How does a small protein hold on to a surface where greasy side chains lie among charged ones and exposed loop backbone? It has to cover the nonpolar parts while giving any polar group it buries a substitute for water. That was the problem posed by this site on a putative PIN-family toxin from a Chloroflexota toxin-antitoxin system. All structures and binding effects here were predicted, not measured, and could be mistaken.

The target sequence was: MTEPAVTPIAVFDTNALLPLLVGATRRAQTLRRLWRARRFELCITPQSLVEVERVLTYPKVRRNFHLTDADADEAVETLKGRSRVLPGLYEGVTAIQDDVSDNVFLAAALEAGADYLVTQDPHLQSLKYYHGTQIISLTQFTRLFVPE

The starting design, a 94-residue helical minibinder, was: NNLILEVANRTQRKIKFPVRYIIRLKEENPEKAKKLEKVKKKLEKIAKEFFDDFFEIVDEGLDEKKLKKKFKKLEKKTDKKVKKAMKELDKVLQ

Backbone model:
């Protein structure tokens, strides 16, 4: 009987979530396949879910990702069905009292016990590490799974 | 590639510190909490140094044999630092 592989827990910021959900690039398709294969657990905040629902209605986003109404609805339903929506409790992060404690994605990472915070924000990337979570780019996250 | 993810996962487990314990301890014993915070910061520095080197190695695009060799060397260096930090943690918790 083989021991199950450890599945990393990841929080994605909103700008990383959009490519995962609706991106057409090779990286986006690869990450989506990994996610659907349960190679990582995606955790999101209720705020991120609301933000994604809202952003997917924007005409610019619809044009950039070539989305119909049905595509956007499907993306939201997939996110709800295949991610863990966190309770949104920030009590522990507030008690730490550092300059970044108000960031909702760092709070989510701490709440989830996340291994990774996947972000396109260079300010977050510059922290590199936050209380047990590595803060990395989409490219770096994909490289954890894809052979050379 | 299970090798890359496995190395990351092993190190993550060694350096992960229960932050919620420090938060709770601040209410009960603020001086001990300060000592624990110093140890946590050392573990954080070790983690940052490890993952900087880790992703540089990943970016080299090495074959599996060379990758294993570099990761083994990196893990050994990191384990020595973690062991030292854990001895300090034990003293604080006594």
């Amino acid at each position: 009987m083989t021991e199950p592989a450890v599945t990393p827990i990841a929080v994605f910021d909103t700008n990383a979530l959009l490519p995962l959900l609706v991106g057409a690039t090779r990286r986006a398709q690869t990450l989506r396949r990994l996610w659907r294969a349960r190679r990582f657990e995606l955790c999101i905040t209720p705020q991120s879910l609301v933000e994604v629902e809202r952003v997917l209605t924007y005409p610019k986003v619809r044009r950039n990702f070539h989305l119909t109404d049905a595509d956007a609805d499907e993306a939201v339903e997939t996110l709800k069905g295949r991610s863990r929506v966190l309770p949104g409790l920030y009590e522990g992060v507030t008690a730490i009292q550092d300059d970044v404690s108000d960031n909702v994605f760092l709070a989510a990472a701490l709440e989830a016990g996340a291994d990774y915070l996947v972000t396109q924000d260079p300010h977050l990337q510059s922290l590199k590490y936050y209380h047990g979570t590595q803060i990395i780019s989409l490219t770096q996250f994909t490289r954890l799974f894809v052979p050379e | 590639n299970n090798l890359i993810l496995e190395v990351a996962n092993r190190t993550q487990r060694k350096i992960k510190f229960p932050v919620r314990y420090i938060i709770r301890l601040k209410e009960e014993n603020p001086e001990k909490a300060k000592k624990l915070e110093k140890v946590k910061k050392k573990l954080e520095k070790i983690a940052k140094e490890f993952f900087d080197d880790f992703f540089e190695i990943v970016d080299e695009g090495l074959d599996e044999k060379k990758l294993k060799k570099k990761f083994k060397k990196l893990e050994k260096k990191t384990d020595k630092k973690v062991k030292k930090a854990m001895k300090e943690l034990d003293k604080v918790l006594q």

Each design was made by editing the running best, initially this starting binder.

The first design put serine in place of Asp59, and predicted affinity stayed about level. On the binder's second helix, the aspartate had formed a salt bridge with the target's Arg143, which serine only grazed. The bridge seemed to be worth little, as is common for charge pairs exposed to water. The edit was not kept.

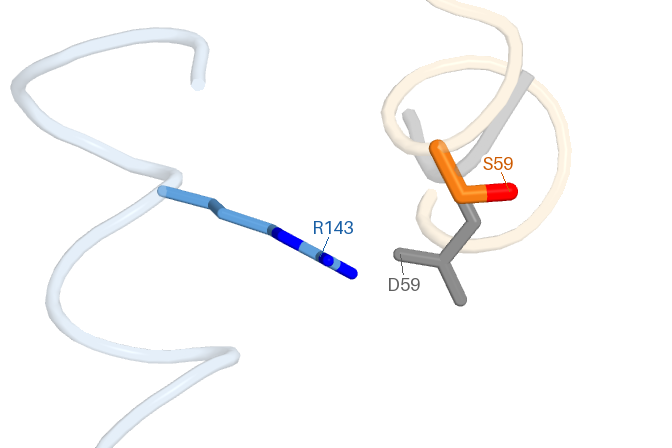
Serine (orange) in place of the binder's Asp59 (gray), with the target's Arg143 in blue. In every panel, a dashed line is a polar contact in that particular model; the discussion ignores those that don't recur across predictions.

Asparagine in place of Lys48, with methionine in place of Phe55, came out behind in the prediction. Binder position 48 traded the target's Tyr129 for Lys128. Phe55 had rested against target residues Ile136, Gln140 and Leu144, whereas methionine reached Gln140 and Arg143. Losing the ring's hydrophobic partners was a plausible cost, though neither edit was tested alone.

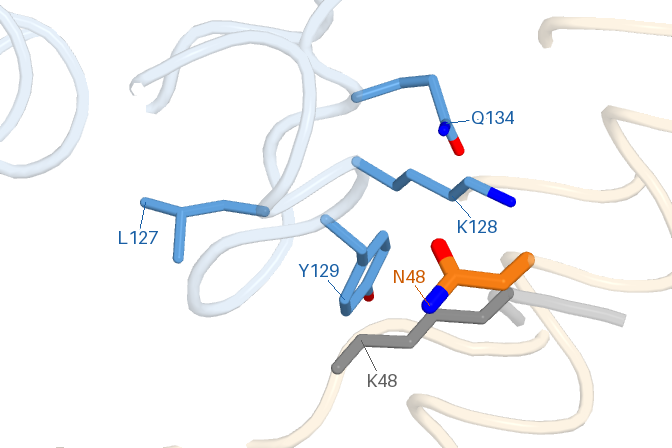
Asparagine in place of Lys48, near the target's Lys128 and Tyr129.

With methionine in place of Ala47 and tryptophan in place of Asp59, predicted affinity fell sharply. Ala47 had sat against the target's Tyr129, and Asp59 had paired with its Arg143. The new binder could not be placed reliably. Since serine had been tolerated at position 59, added bulk at either position seemed a likelier cause than the missing salt bridge.

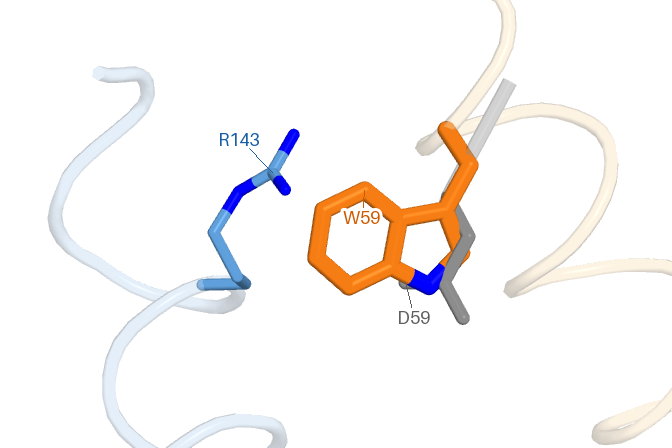
Tryptophan in place of Asp59, beside the target's Arg143.

Glutamate in place of Val19 and serine in place of Asp52 were predicted to weaken binding greatly. Val19, on the first helix, had nestled against the target's Ile96 and His131, while Asp52 had a salt bridge to its Lys128. No dependable complex emerged. Putting charge into a nonpolar contact could have hurt, as could removing the charge pair.

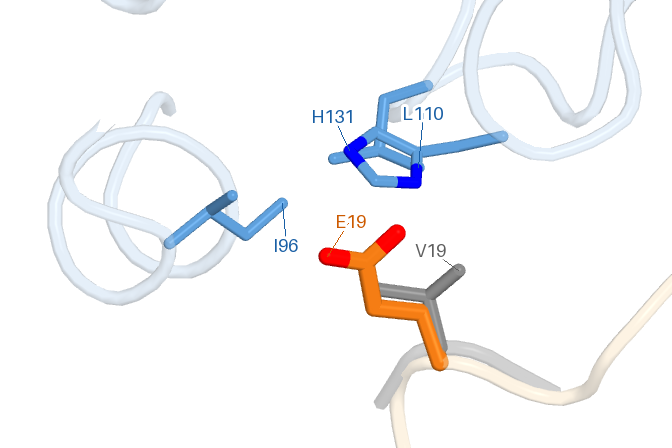
Glutamate in place of Val19, overlaid on the earlier pose near the target's Ile96, Leu110 and His131.

Proline in place of Glu44 came out far behind in the prediction. The glutamate had leaned on the target's Tyr129, and the edited binder's position was uncertain. Proline lacks the backbone hydrogen that a helix uses for bonding, so it may have distorted the second helix.

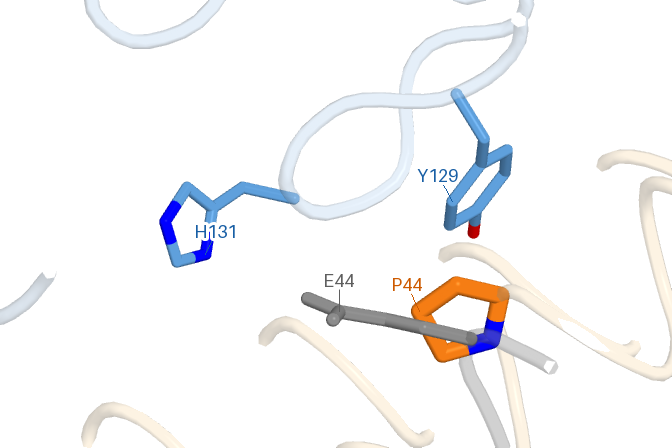
Proline in place of Glu44, with the target's Tyr129 and His131.

Next came leucine in place of Glu44 and tryptophan in place of Lys48, and predicted affinity fell. Both original side chains had touched the target's Tyr129. Greasier replacements might seem to suit an aromatic ring, but they yielded no trustworthy arrangement, so contacts could not explain the loss.

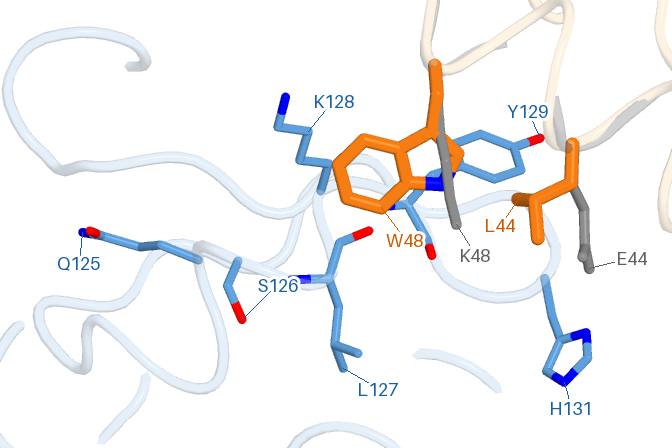
Leucine in place of Glu44 and tryptophan in place of Lys48, overlaid on the earlier pose near the target's Lys128, Tyr129 and His131.

Proline in place of Ala8, together with aspartate in place of Glu44, was predicted to weaken binding severely. Ala8 had only brushed the target's Tyr116 and Leu144, while Glu44 had met its Tyr129. The new interface was unresolved. Both replacements favor helices less than the originals, proline especially, so the damage may have been structural.

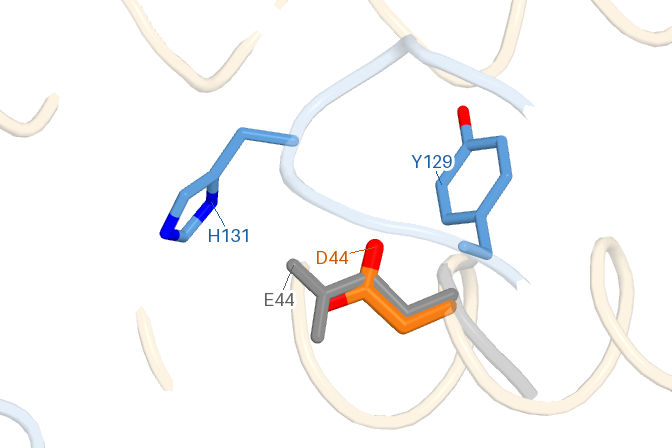
Aspartate in place of Glu44, overlaid on the earlier pose beside the target's Tyr129 and His131.

A design with tyrosine in place of Leu5 and threonine in place of Gln12 came out far behind in the prediction. Leu5 had occupied a hydrophobic patch formed by the target's Pro8, Leu144 and Phe145. Gln12 had hydrogen-bonded to the target backbone at Asp115 and Gly132. Threonine may have been too short for those bonds, or tyrosine's hydroxyl awkward to bury, but there was no reliable structure to decide.

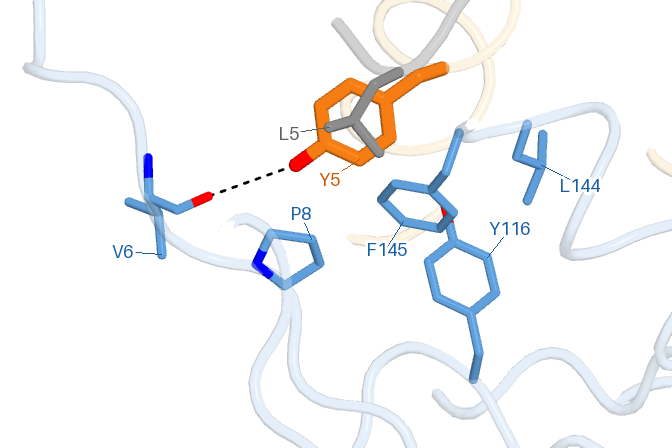
Tyrosine in place of Leu5, among the target's Pro8, Leu144 and Phe145.

With tryptophan in place of Ala8 and phenylalanine in place of Val19, predicted affinity dropped. Tryptophan hydrogen-bonded to the target's Tyr116 and met its Gln134 and Leu144. Phenylalanine lay against target residues Tyr129, His131 and Gly132, leaving Ile96. But the binder shifted, and its Gln12 lost the bond to the target's Asp115 backbone, while its Lys16 and Ile23 also gave up contacts. The larger rings apparently gained partners at the expense of the overall fit.

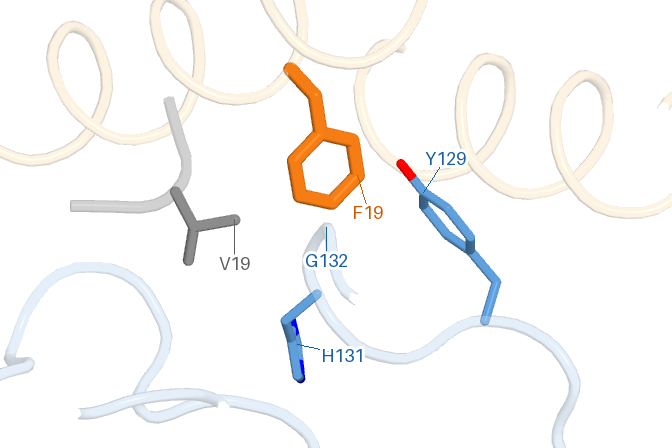
Phenylalanine in place of Val19 near the target's Tyr129, His131 and Gly132, with the old binder overlaid on the new pose.

Phenylalanine in place of Leu5 was predicted to strengthen binding greatly, and this design replaced the starting binder as the running best. The ring kept leucine's target partners, Pro8, Leu144 and Phe145, and the residue added a backbone-to-backbone hydrogen bond with Leu144. A broad, nonpolar ring probably filled this patch more fully. Farther along, the binder's Arg13 reached target Val6, its Arg20 bonded to the backbone of target Leu110, and its Ile23 met target His131. Some contacts lapsed, including that of binder Val19 with target Ile96.

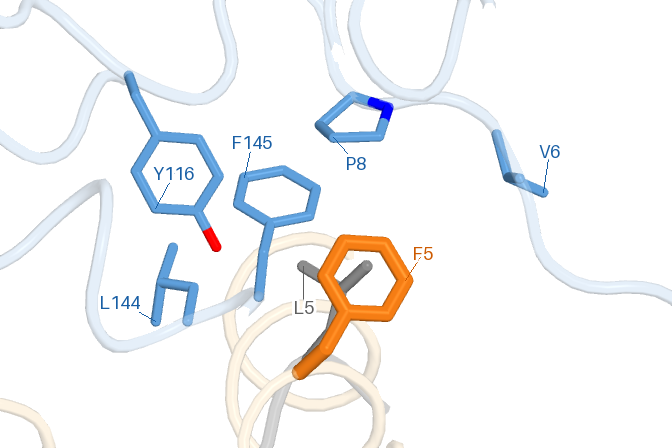
Phenylalanine in place of Leu5, among the target's Pro8, Leu144 and Phe145.

With Phe5 carried forward, tyrosine in place of Arg20 and arginine in place of Phe51 came out far behind in the prediction. Arg20 had hydrogen-bonded to the target backbone at Ala109, Leu110 and His131, and Phe51 had lain against the target's Gln134. No convincing binding position was found. Tyrosine could hardly have reproduced arginine's spread of hydrogen bonds, which offered one explanation.

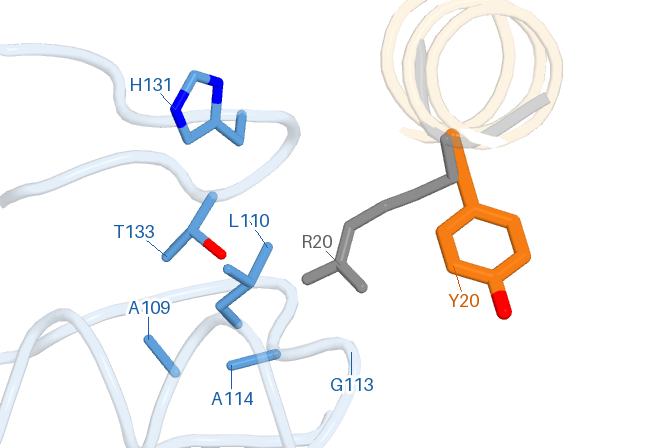
Tyrosine in place of Arg20, overlaid on the earlier pose near the target's Ala109, Leu110 and His131.

Leucine in place of Arg13 and aspartate in place of Glu44 were predicted to weaken binding. Leucine preserved the contact with the target's Val6, but the shorter aspartate scarcely reached its Tyr129. The binder's Phe5 also lost its backbone bond to target Leu144. Reduced reach at position 44 may have mattered, although losing arginine's charge could have contributed.

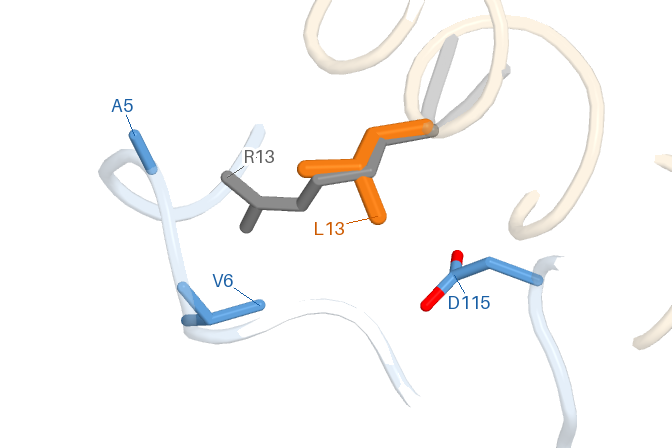
Leucine in place of Arg13, with the target's Ala5, Val6 and Asp115.

When a design put isoleucine in place of Arg13 and phenylalanine in place of Glu27, predicted affinity fell steeply. Arg13 had touched the target's Val6, while Glu27 had no consistent target partner. The complex was too uncertain to interpret. Exchanging charged residues for greasy ones may have unsettled the first helix.

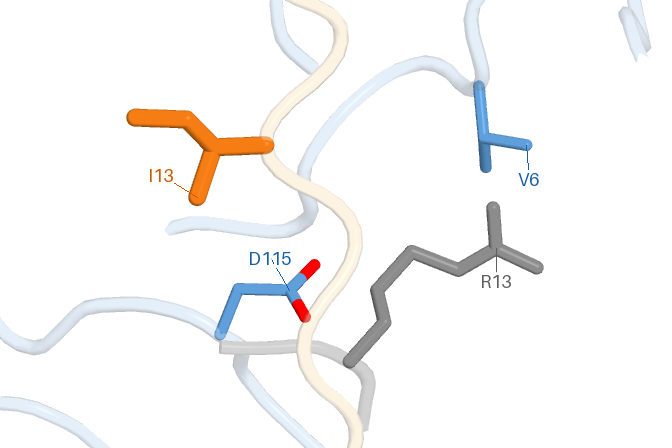
Isoleucine in place of Arg13, overlaid on the earlier pose beside the target's Val6 and Asp115.

Methionine in place of Ile23 and arginine in place of Phe51 came out ahead in the prediction, and both joined the running best. Methionine kept the contact with the target's His131 but not its Ile96. Arginine retained target Gln134, added Lys128 and hydrogen-bonded to the Ile135 backbone. The binder's Ala47 backbone gained a bond to target Gln134, while Phe5 lost its backbone bond. Arginine's long stem and polar tip plausibly suited this partly polar stretch, though neither edit could be credited alone. The result also pointed to Arg20's replacement as the likelier trouble in the earlier design containing Arg51.

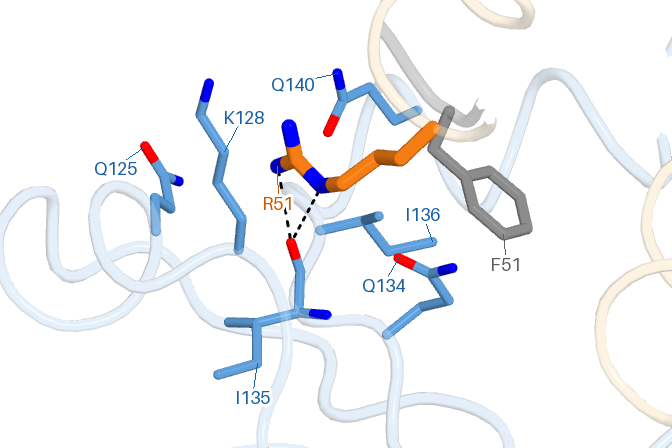
Arginine in place of Phe51, near the target's Lys128, Gln134 and Ile135.

Aspartate in place of Asp's neutral counterpart, Asn2, was predicted to weaken binding drastically. From a loop at the binder's tip, asparagine had hydrogen-bonded to the target's Leu144 backbone and touched its Pro147. The edited binder had no well-defined position. Aspartate is similar in size but charged and unable to donate a side-chain hydrogen bond, so it probably made a poor partner for a backbone carbonyl. The edit was dropped.

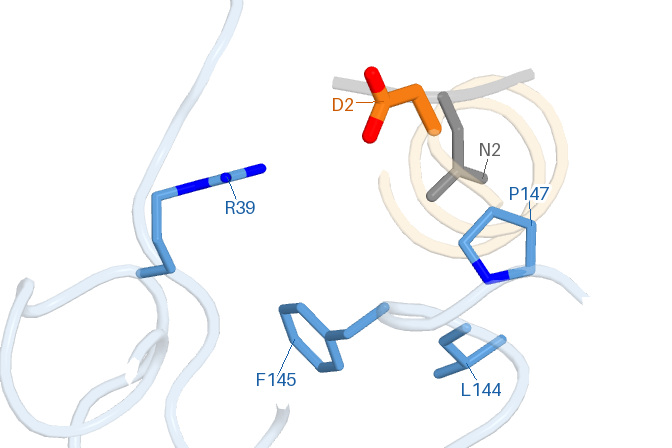
Aspartate in place of Asn2, overlaid on the earlier pose near the target's Leu144, Phe145 and Pro147.

The best design overall carried phenylalanine in place of Leu5, methionine in place of Ile23 and arginine in place of Phe51. It came out far ahead of the start in the prediction, with a confidently modelled interface.

Its sequence was: NNLIFEVANRTQRKIKFPVRYIMRLKEENPEKAKKLEKVKKKLEKIAKEFRDDFFEIVDEGLDEKKLKKKFKKLEKKTDKKVKKAMKELDKVLQ

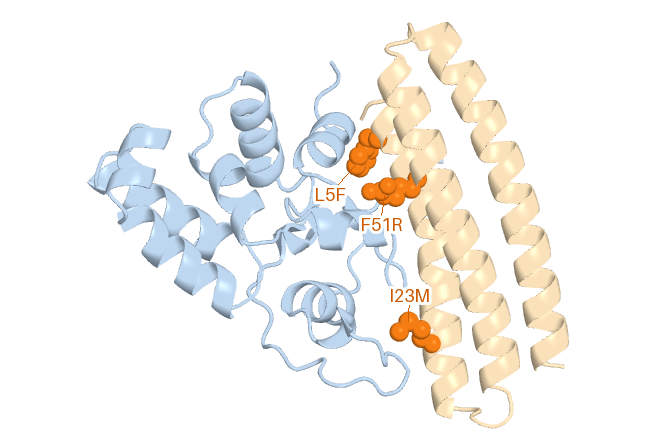
The whole final complex, with the target in pale blue, the binder in pale orange and the changed side chains as orange spheres.

The predictions favored a binder that covered the target's hydrophobic surface with nonpolar rings: Phe5 against target Pro8 and Phe145, and Phe55 against target Ile136 and Leu144. Around those, they favored hydrogen-bond donors able to reach the target's backbone, namely the binder's Asn2, Gln12, Arg20 and Arg51, the last introduced alongside Met23. Facing the target's Tyr129, the binder's long Glu44 and Lys48 and small Ala47 were never bettered, whereas Asp59's salt bridge appeared dispensable.

The changes to avoid were proline within the helices and a negative charge at binder position 2. Paired edits also argued, less firmly, against charge at position 19, shortening the side chains that reached the target, and adding bulk that displaced existing hydrogen bonds.